# Fitting a nanobody to a YdhG-like protein

A binder that covers a mixed surface has to satisfy several kinds of chemistry at once. The site considered here, on a YdhG-like domain-containing protein from Lactobacillales, combines aromatic rings, methionines and alanines with glutamines and basic side chains. Nonpolar groups gain from being buried, while polar groups that give up water need new partners.

Target sequence: MEMIKITDYLAQVAPEHQALMEELYHYLQSLMPVGVTETISYQMPAFYLGKPVVYFAAAKKHWGLYPTPGPIAHFAEELAKYPTSKGAIRFSYTEPLPKELLAKIVSYRLTEIKAAN

Starting nanobody (VHH): QVQLQESGGGLVQAGDSLRLSCAASGRTGIIYTMGWFRQAPGKEREFVAASGMDTSYADSVKGRFTISRNNAKNTVYLQMNSLKPEDTAVYYCVASSDPGFDDQVRESDFDYWGQGTQVTVSS

Folding the sequences together gives this model.
């Protein structure tokens, strides 16, 4: 299936993870201001406001948030309990979405994008 | 459950070019990162190139090799120009179901490995 919309991507997610990834998509969507666009980039769902806000992906054994390096560095202490790299945060499929943390990360990234304009 | 099939290897002379291809098939799921490792006779496998969110090359091939992808076909390519005898190796296609963001590319980052295709560069 050609993945043009985030809903196309979600249809390709393993069935056992679809419900959580749909919840994630809708929650992230609810955090976005007017002007944010949705696309598939690097085969991942992506939110853009002229620049990438965040990507997310369903990997085989975890899901991931890809908010660019700035937010990861900024929230390093709060992220200490998650596997992280410079540009990625890994989350367990067996835990509820960490909605407060996700909101903080997205809000911080949006502030970065607006400041860079 | 994912199968990687390399093609395009062969015997060439120093200075020649080759293009390797690798297609993923089977129950692939989403393959975010594809790339290449190589193993010369008597040496350990080494990273060559990977394409995911970022594109990475080993220092020994920068400027001579170019990685590219056709995501619709789950296919990765390696264009190898200005080949040297030191490039002689079995070239392994690799793939990952994780987009990956580590600055270092390791063998353990890849879930799937092809059987390899021989590239021989004679002087």
């Amino acid at each position: 299936m050609e993945m043009i919309k985030i809903t196309d991507y979600l249809a390709q997610v393993a069935p056992e993870h679809q419900a959580l990834m749909e919840e994630l998509y809708h929650y992230l969507q609810s955090l976005m201001p007017v002007g944010v666009t949705e696309t598939i980039s690097y085969q991942m769902p992506a939110f853009y406001l002229g620049k990438p806000v965040v990507y997310f992906a369903a990997a085989k054994k975890h899901w991931g948030l890809y908010p660019t390096p700035g937010p990861i560095a900024h929230f390093a202490e709060e992220l200490a309990k998650y596997p992280t790299s410079k540009g990625a945060i890994r989350f367990s499929y067996t835990e509820p979405l960490p909605k407060e943390l996700l909101a903080k990360i997205v809000s911080y990234r949006l502030t970065e994008i607006k400041a860079a304009n | 459950q994912v199968q990687l099939q390399e093609s395009g290897g062969g015997l060439v002379q120093a200075g020649d070019s080759l293009r390797l291809s690798c297609a993923a098939s089977g129950r692939t799921g989403i393959i975010y990162t594809m790339g290449w490792f190589r193993q010369a006779p008597g040496k350990e496998r080494e990273f060559v190139a990977a394409s995911g969110m970022d594109t990475s090359y080993a220092d020994s091939v920068k400027g001579r090799f170019t990685i590219s992808r056709n995501n619709a076909k789950n296919t990765v390519y390696l264009q190898m120009n200005s080949l040297k005898p030191e490039d002689t190796a079995v070239y392994y296609c690799v793939a990952s179901s994780d987009p990956g963001f580590d600055d270092q590319v390791r063998e353990s980052d890849f879930d799937y490995w092809g059987q390899g295709t021989q590239v021989t560069v004679s002087s």

Residues are numbered sequentially along each chain, without an antibody numbering scheme. All structures and outcomes here are computed predictions, and none is an experimental measurement.

At the start, the binder's CDR1 loop places I30 and Y32 by target Y9 and Q43. Binder M53 in CDR2 rests on target Y42, M44 and Y55, and framework N71 touches target Q43. In CDR3, D98 forms a salt bridge with target R90, and P99 lies against target M44 and Y66. Each candidate is made from the running best and compared with it. Mutations always refer to the binder.

## I31T

I31T in CDR1 greatly reduces predicted binding, and the starting design stays. Binder I31 hydrogen-bonds to target Q43 through its backbone, whereas the mutant has no reliable pose. Threonine could offer the same backbone bond, so the contacts do not explain the loss. The nonpolar isoleucine may help support the loop.

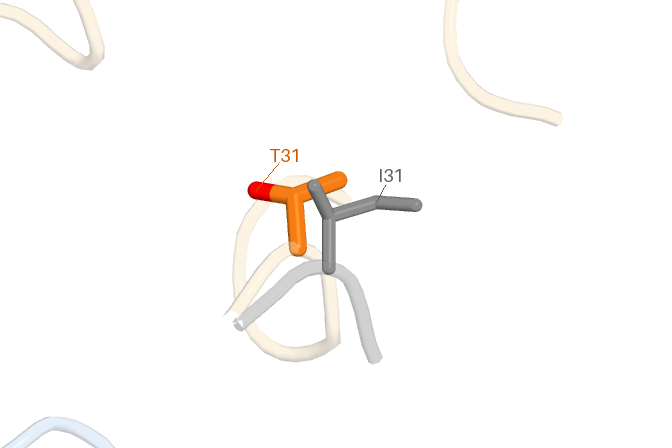
I31T, with the old side chain in gray and the new in orange; target residues are blue in these close-ups, but none is near enough to appear here. Only one of the repeated predictions is pictured each time, with dashes for its possible hydrogen bonds; some don't hold up in repeat predictions, and the text doesn't count them.

## Y32W

With Y32W in CDR1, computed binding drops sharply, and the mutation is discarded. Binder Y32 lies against target Q43, M44 and A57 while hydrogen-bonding to Y9 and the backbone of A58. The tryptophan version cannot be placed with confidence. Its larger ring lacks the hydroxyl and probably cannot reproduce this combination of fit and polar bonding.

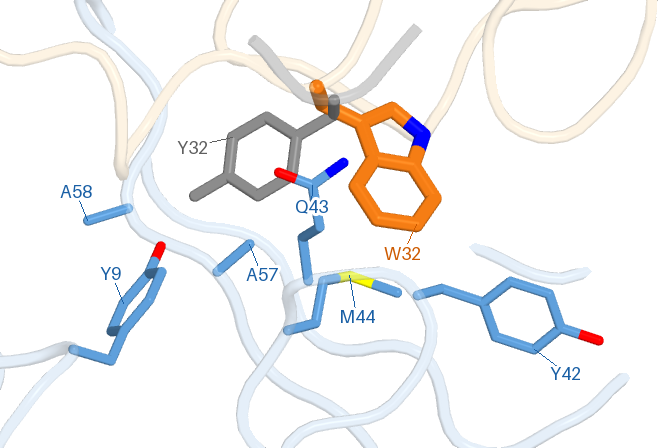
Y32W beside target Y9, Q43, M44, A57 and A58.

## Y112M

Y112M in CDR3 improves predicted binding and becomes the running best. The tyrosine only grazes target K60, and methionine makes no lasting contact. The differences appear in CDR1, where binder I30 gains packing on target Q12 and V13, Y32 gains packing on A58, and I31 loses its bond to Q43. The benefit seems indirect, perhaps a small change in how the binder sits.

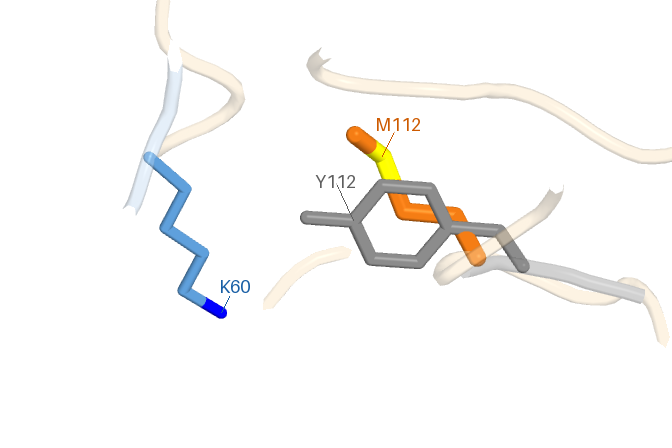
Y112M near target K60.

## T28Y

Predicted binding is stronger with T28Y in CDR1, which is carried forward. Threonine has no stable contact, but tyrosine reaches target Q12 and P15. Binder G29 also gains a backbone-to-backbone hydrogen bond with Q12, I30 exchanges target V13 for M3, and the G100 backbone bonds to target Y66. Aromatic faces pack well against proline, so the new ring plausibly secures this edge of the interface.

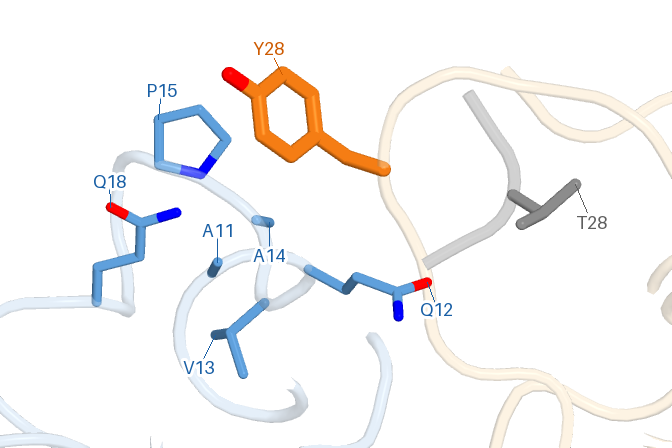
T28Y by target Q12, A14 and P15, with the old binder laid onto the new pose.

## F101Y

F101Y in CDR3 leaves predicted binding unchanged, so the running best stands. Phenylalanine contacts target P83, T84, S85 and R90, and its backbone bonds to S85. Tyrosine lies instead against target Y66, G87 and A88. One set of contacts apparently substitutes for the other.

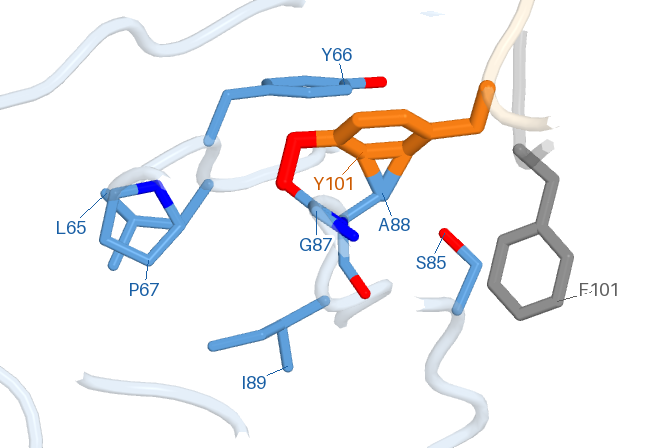
F101Y among target Y66, S85, G87 and A88.

## D102Y

Computed binding goes down with D102Y in CDR3, and it is not kept. Aspartate brushes target S85, while tyrosine finds no consistent partner. Binder D98 gains packing on target H62, but G100 loses its bond to Y66, and F101 leaves P83 and T84. The added ring seems to disturb its neighbors without contributing anything itself.

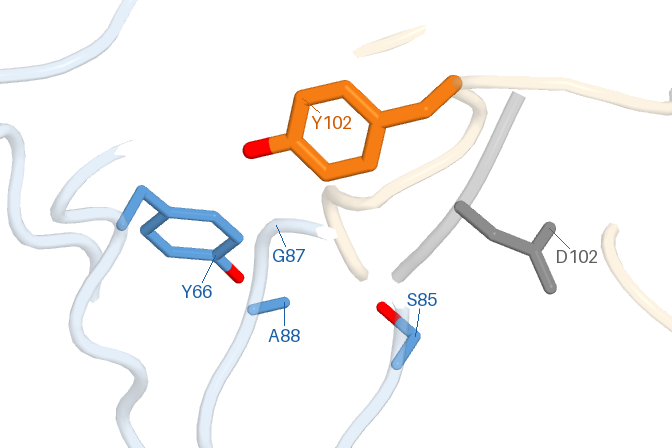
D102Y near target Y66, S85 and G87, with the old binder laid onto the new pose.

## D54H + F101Y + D103P

Together, D54H + F101Y + D103P improve predicted binding, and all three enter the running best. Neither position 54 in CDR2 nor 103 in CDR3 holds a target contact before or after. The ring at 101 moves from target P83, T84, S85 and R90 to K86 and G87, while hydrogen bonds from binder D98 to target H62 and from G100 to Y66 disappear.

These contacts do not account for the gain. Removing negative charge or stiffening CDR3 with proline might help, but no single mutation can be credited, and F101Y alone is neutral.

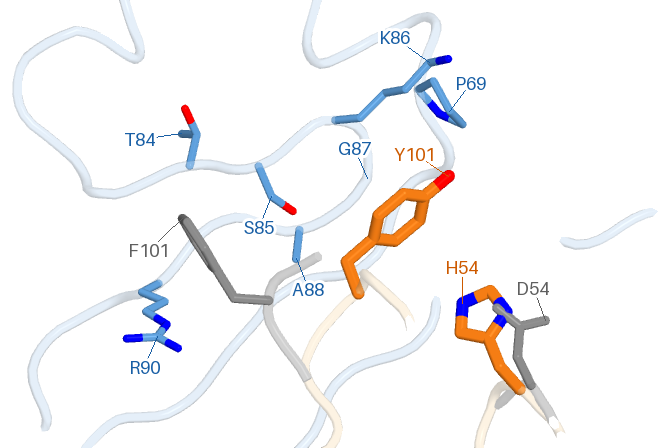
F101Y and D54H, with target S85, K86, G87 and R90 among the residues drawn.

## P99F

P99F in CDR3 weakens predicted binding, so proline stays. Phenylalanine keeps the contacts with target M44 and Y66 but exchanges A57 for Y42. Binder Y32 loses packing on target Y9, M53 leaves Y66, and S97 loses its backbone bond with K60. The compact, rigid proline probably lets these surrounding residues settle more closely.

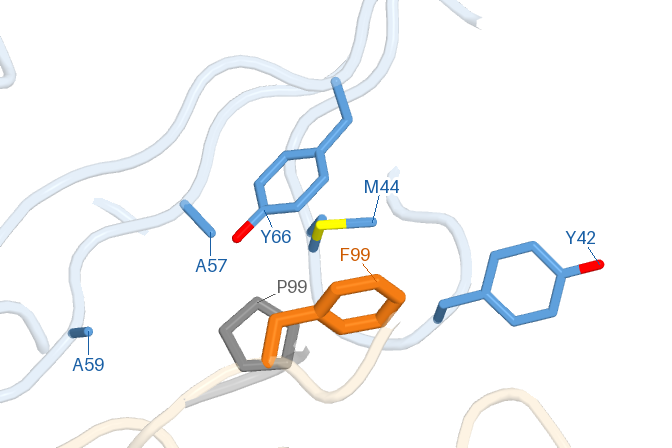
P99F against target Y42, M44, A57 and Y66.

## G52R

Predicted binding is reduced by G52R in CDR2, and glycine is retained. Glycine lies just within reach of target Y42, whereas arginine establishes no contact, and neighboring binder M53 loses target Y66. A side chain here may alter the loop that positions M53.

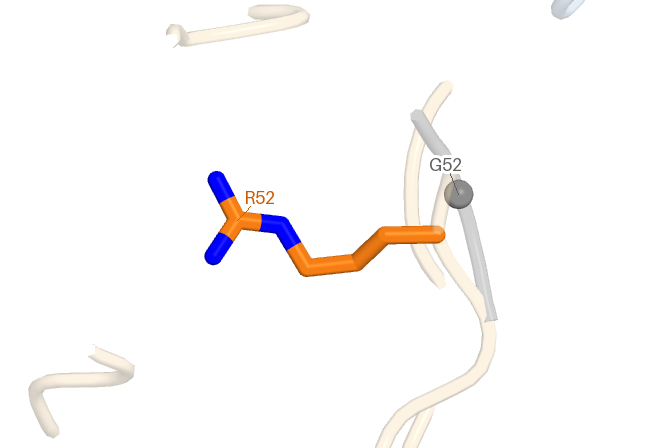
G52R, with no target residue close enough to be drawn.

## Y32F

Y32F makes predicted binding far weaker and is rejected. Phenylalanine keeps the ring but removes the hydroxyl available for hydrogen bonds to target Y9 and the A58 backbone, and no dependable pose remains. Because so little else changes, this is the clearest evidence that the hydroxyl matters.

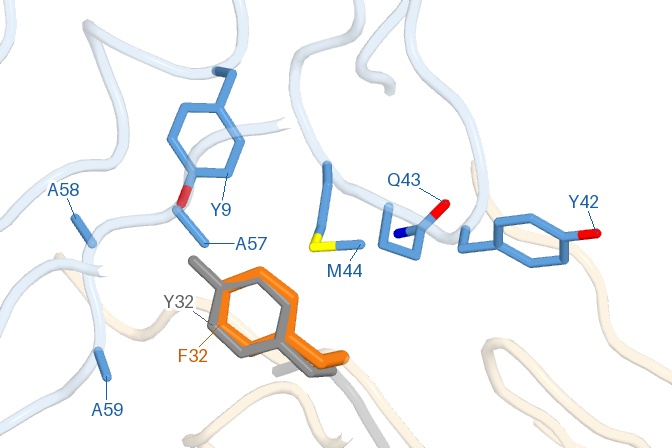
Y32F beside target Y9, Q43, M44 and A58.

## Y32Q

Computed binding also falls steeply with Y32Q, so tyrosine remains. Glutamine touches target Q43 and bonds to its backbone, but gives up Y9, M44, A57 and A58. New CDR3 contacts with target A59, K60 and H62 come with losses at binder Y28, M53 and N71. Polarity alone appears insufficient, since the ring both fills the space and positions the hydroxyl.

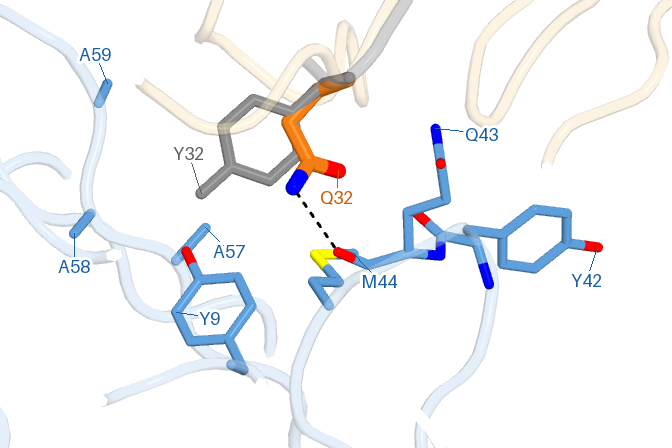
Y32Q with target Y9, Q43, M44, A57 and A58.

## Y28W

Y28W makes no appreciable difference to predicted binding, and the running best keeps tyrosine. Both rings cover target Q12, A14 and P15. This patch seems to accept a larger aromatic group without rewarding it.

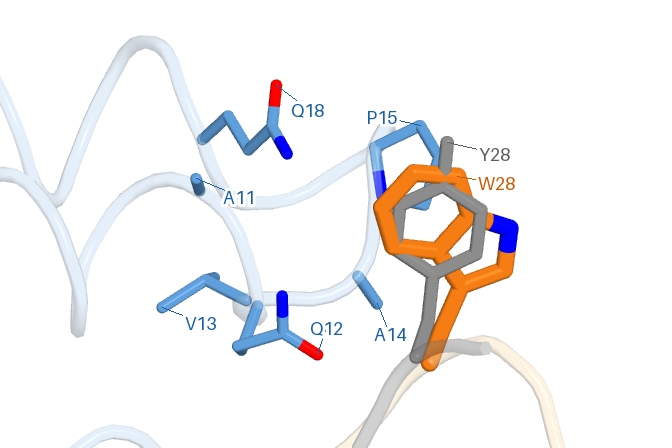
Y28W over target Q12, A14 and P15.

## G52I

With G52I, predicted binding is weaker, and the mutation is dropped. Isoleucine turns glycine's marginal contact into packing on target Y42 and Q43, yet binder M53 again loses target Y66, and Y32 loses packing on Y9. Since arginine and isoleucine both do harm, the likely requirement is glycine's small size or backbone freedom.

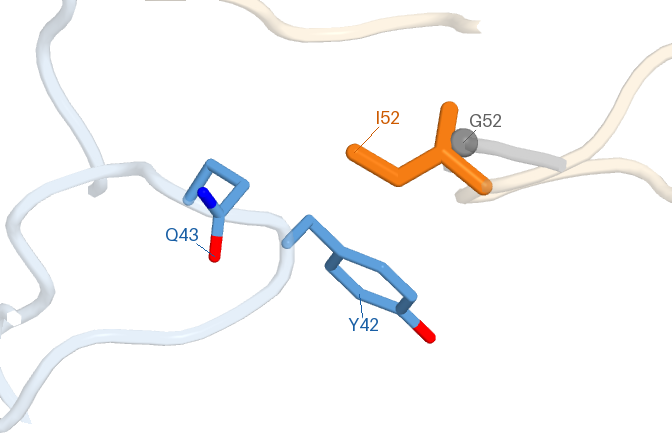
G52I next to target Y42 and Q43.

## I30L

Predicted binding holds level with I30L in CDR1, so isoleucine stays. Leucine keeps target Y9 and Q12 and adds M3 and V13. However, binder Y28 loses its packing on Q12, and G29 loses its backbone bond there. The gains and losses seem to cancel.

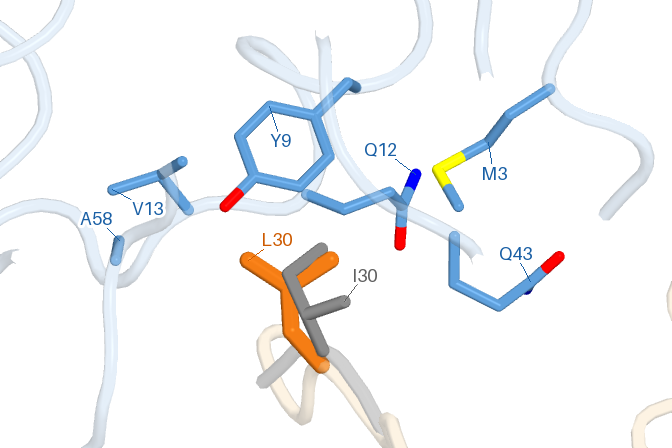
I30L among target M3, Y9, Q12 and V13.

## I30Y + Y32N + D111W

I30Y + Y32N + D111W greatly reduces predicted binding, and none is adopted. The mutations replace the isoleucine on target Y9 and Q12, the hydrogen-bonding tyrosine, and a CDR3 aspartate that skims target K60. The resulting pose is too uncertain to interpret. Given the other substitutions at 32, Y32N is a likely contributor, but the effects cannot be separated.

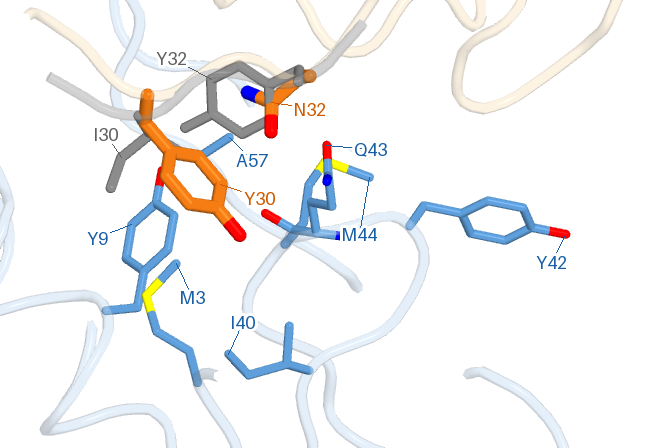
Y32N and I30Y near target M3, Y9, Q43 and M44.

## Y28T + S97T + P103D

Computed binding goes down for Y28T + S97T + P103D, leaving the running best in place. Threonine at 28 gives up target Q12, A14 and P15, and binder G29 loses its bond to Q12. In CDR3, the backbone bond from binder S97 to target K60 gives way to glancing contacts, position 103 stays out of contact, and Y101 shifts toward target P83. The decline fits the earlier benefit of T28Y, though the other mutations may share responsibility.

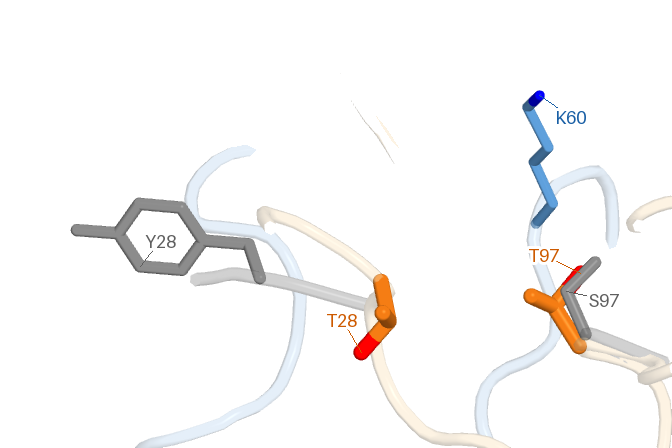
Y28T and S97T with target K60, the old binder laid onto the new pose.

## Y28F

Y28F leaves predicted binding essentially unchanged and is not carried forward. Phenylalanine still rests on target Q12 and P15, although it misses A14. The hydroxyl appears dispensable here, in contrast to position 32.

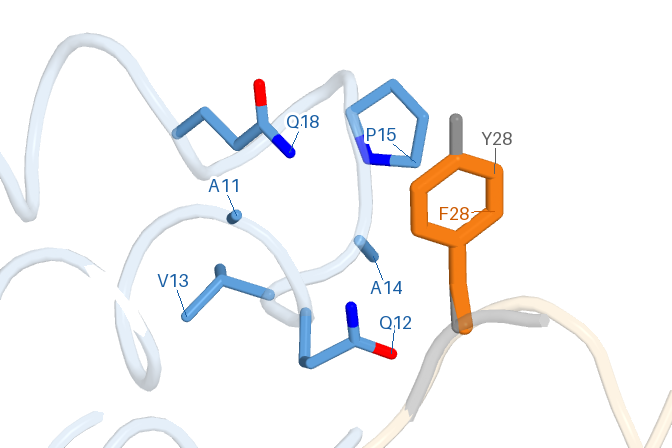
Y28F by target Q12, A14 and P15.

## I31V + D98L + P99D

Predicted binding is much weaker with I31V + D98L + P99D, and the set is discarded. No convincing pose emerges. Leucine cannot make the salt bridge from binder D98 to target R90, and aspartate puts a charge where P99 meets target M44, A57 and Y66. Either could be costly, as could shortening I31, despite its slight contact with target Q43.

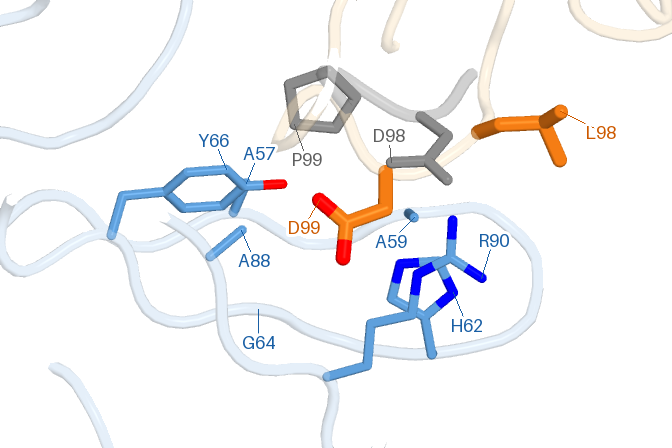
P99D and D98L near target A57, H62, Y66 and R90, with the variant laid onto the earlier design's pose.

## Y28I + G100I + Y101F

Y28I + G100I + Y101F sends computed binding far down, and the running best stands. Isoleucine at 28 holds none of the ring's contacts. At 100, isoleucine gains nothing over glycine's light touch on target Y66, while the ring at 101 moves from target K86 and G87 to Y66. Binder M53 loses Y66, and the G29 and S97 backbone bonds disappear. Both CDR1 and CDR3 seem disturbed, with no single cause isolated.

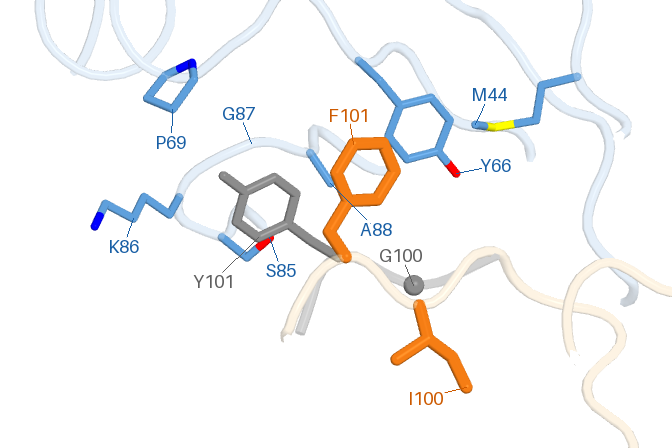
Y101F and G100I near target M44, Y66, K86 and G87.

## The overall best design

The best design carries T28Y + D54H + F101Y + D103P + Y112M. Its predicted binding is far stronger than that of the start, and its interface is modelled with confidence.

Final sequence: QVQLQESGGGLVQAGDSLRLSCAASGRYGIIYTMGWFRQAPGKEREFVAASGMHTSYADSVKGRFTISRNNAKNTVYLQMNSLKPEDTAVYYCVASSDPGYDPQVRESDFDMWGQGTQVTVSS

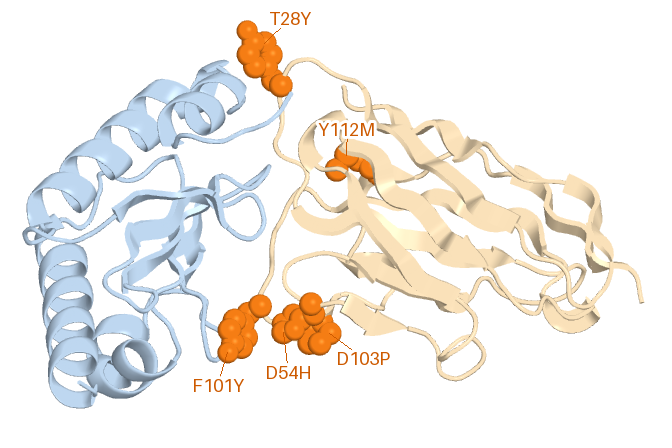
The final complex, with the target in pale blue, the binder in pale orange and side chains that differ from the start as orange spheres.

## What this target wants from a binder

The predictions favor tyrosine at binder position 32, with its ring against target Q43, M44 and A57 and its hydroxyl available to Y9 and the A58 backbone. Position 28 needs an aromatic face on target Q12 and P15, and tyrosine, phenylalanine and tryptophan serve about equally. Isoleucine or leucine suits position 30, and either phenylalanine or tyrosine can serve at 101.

Around target M44 and Y66, the predictions favor compact P99 and an undisturbed M53, with glycine at 52. The D98 salt bridge to target R90 and the backbone bonds from G29 to Q12 and S97 to K60 are worth preserving, although their separate contributions are untested. M112 and the combination of H54, Y101 and P103 are favored for reasons the contacts leave unclear.

The changes to avoid are replacing Y32, putting threonine at 31, and adding bulk at 52, 99 or 102. On this surface, a new contact is not expected to help if it displaces those its neighbors already make.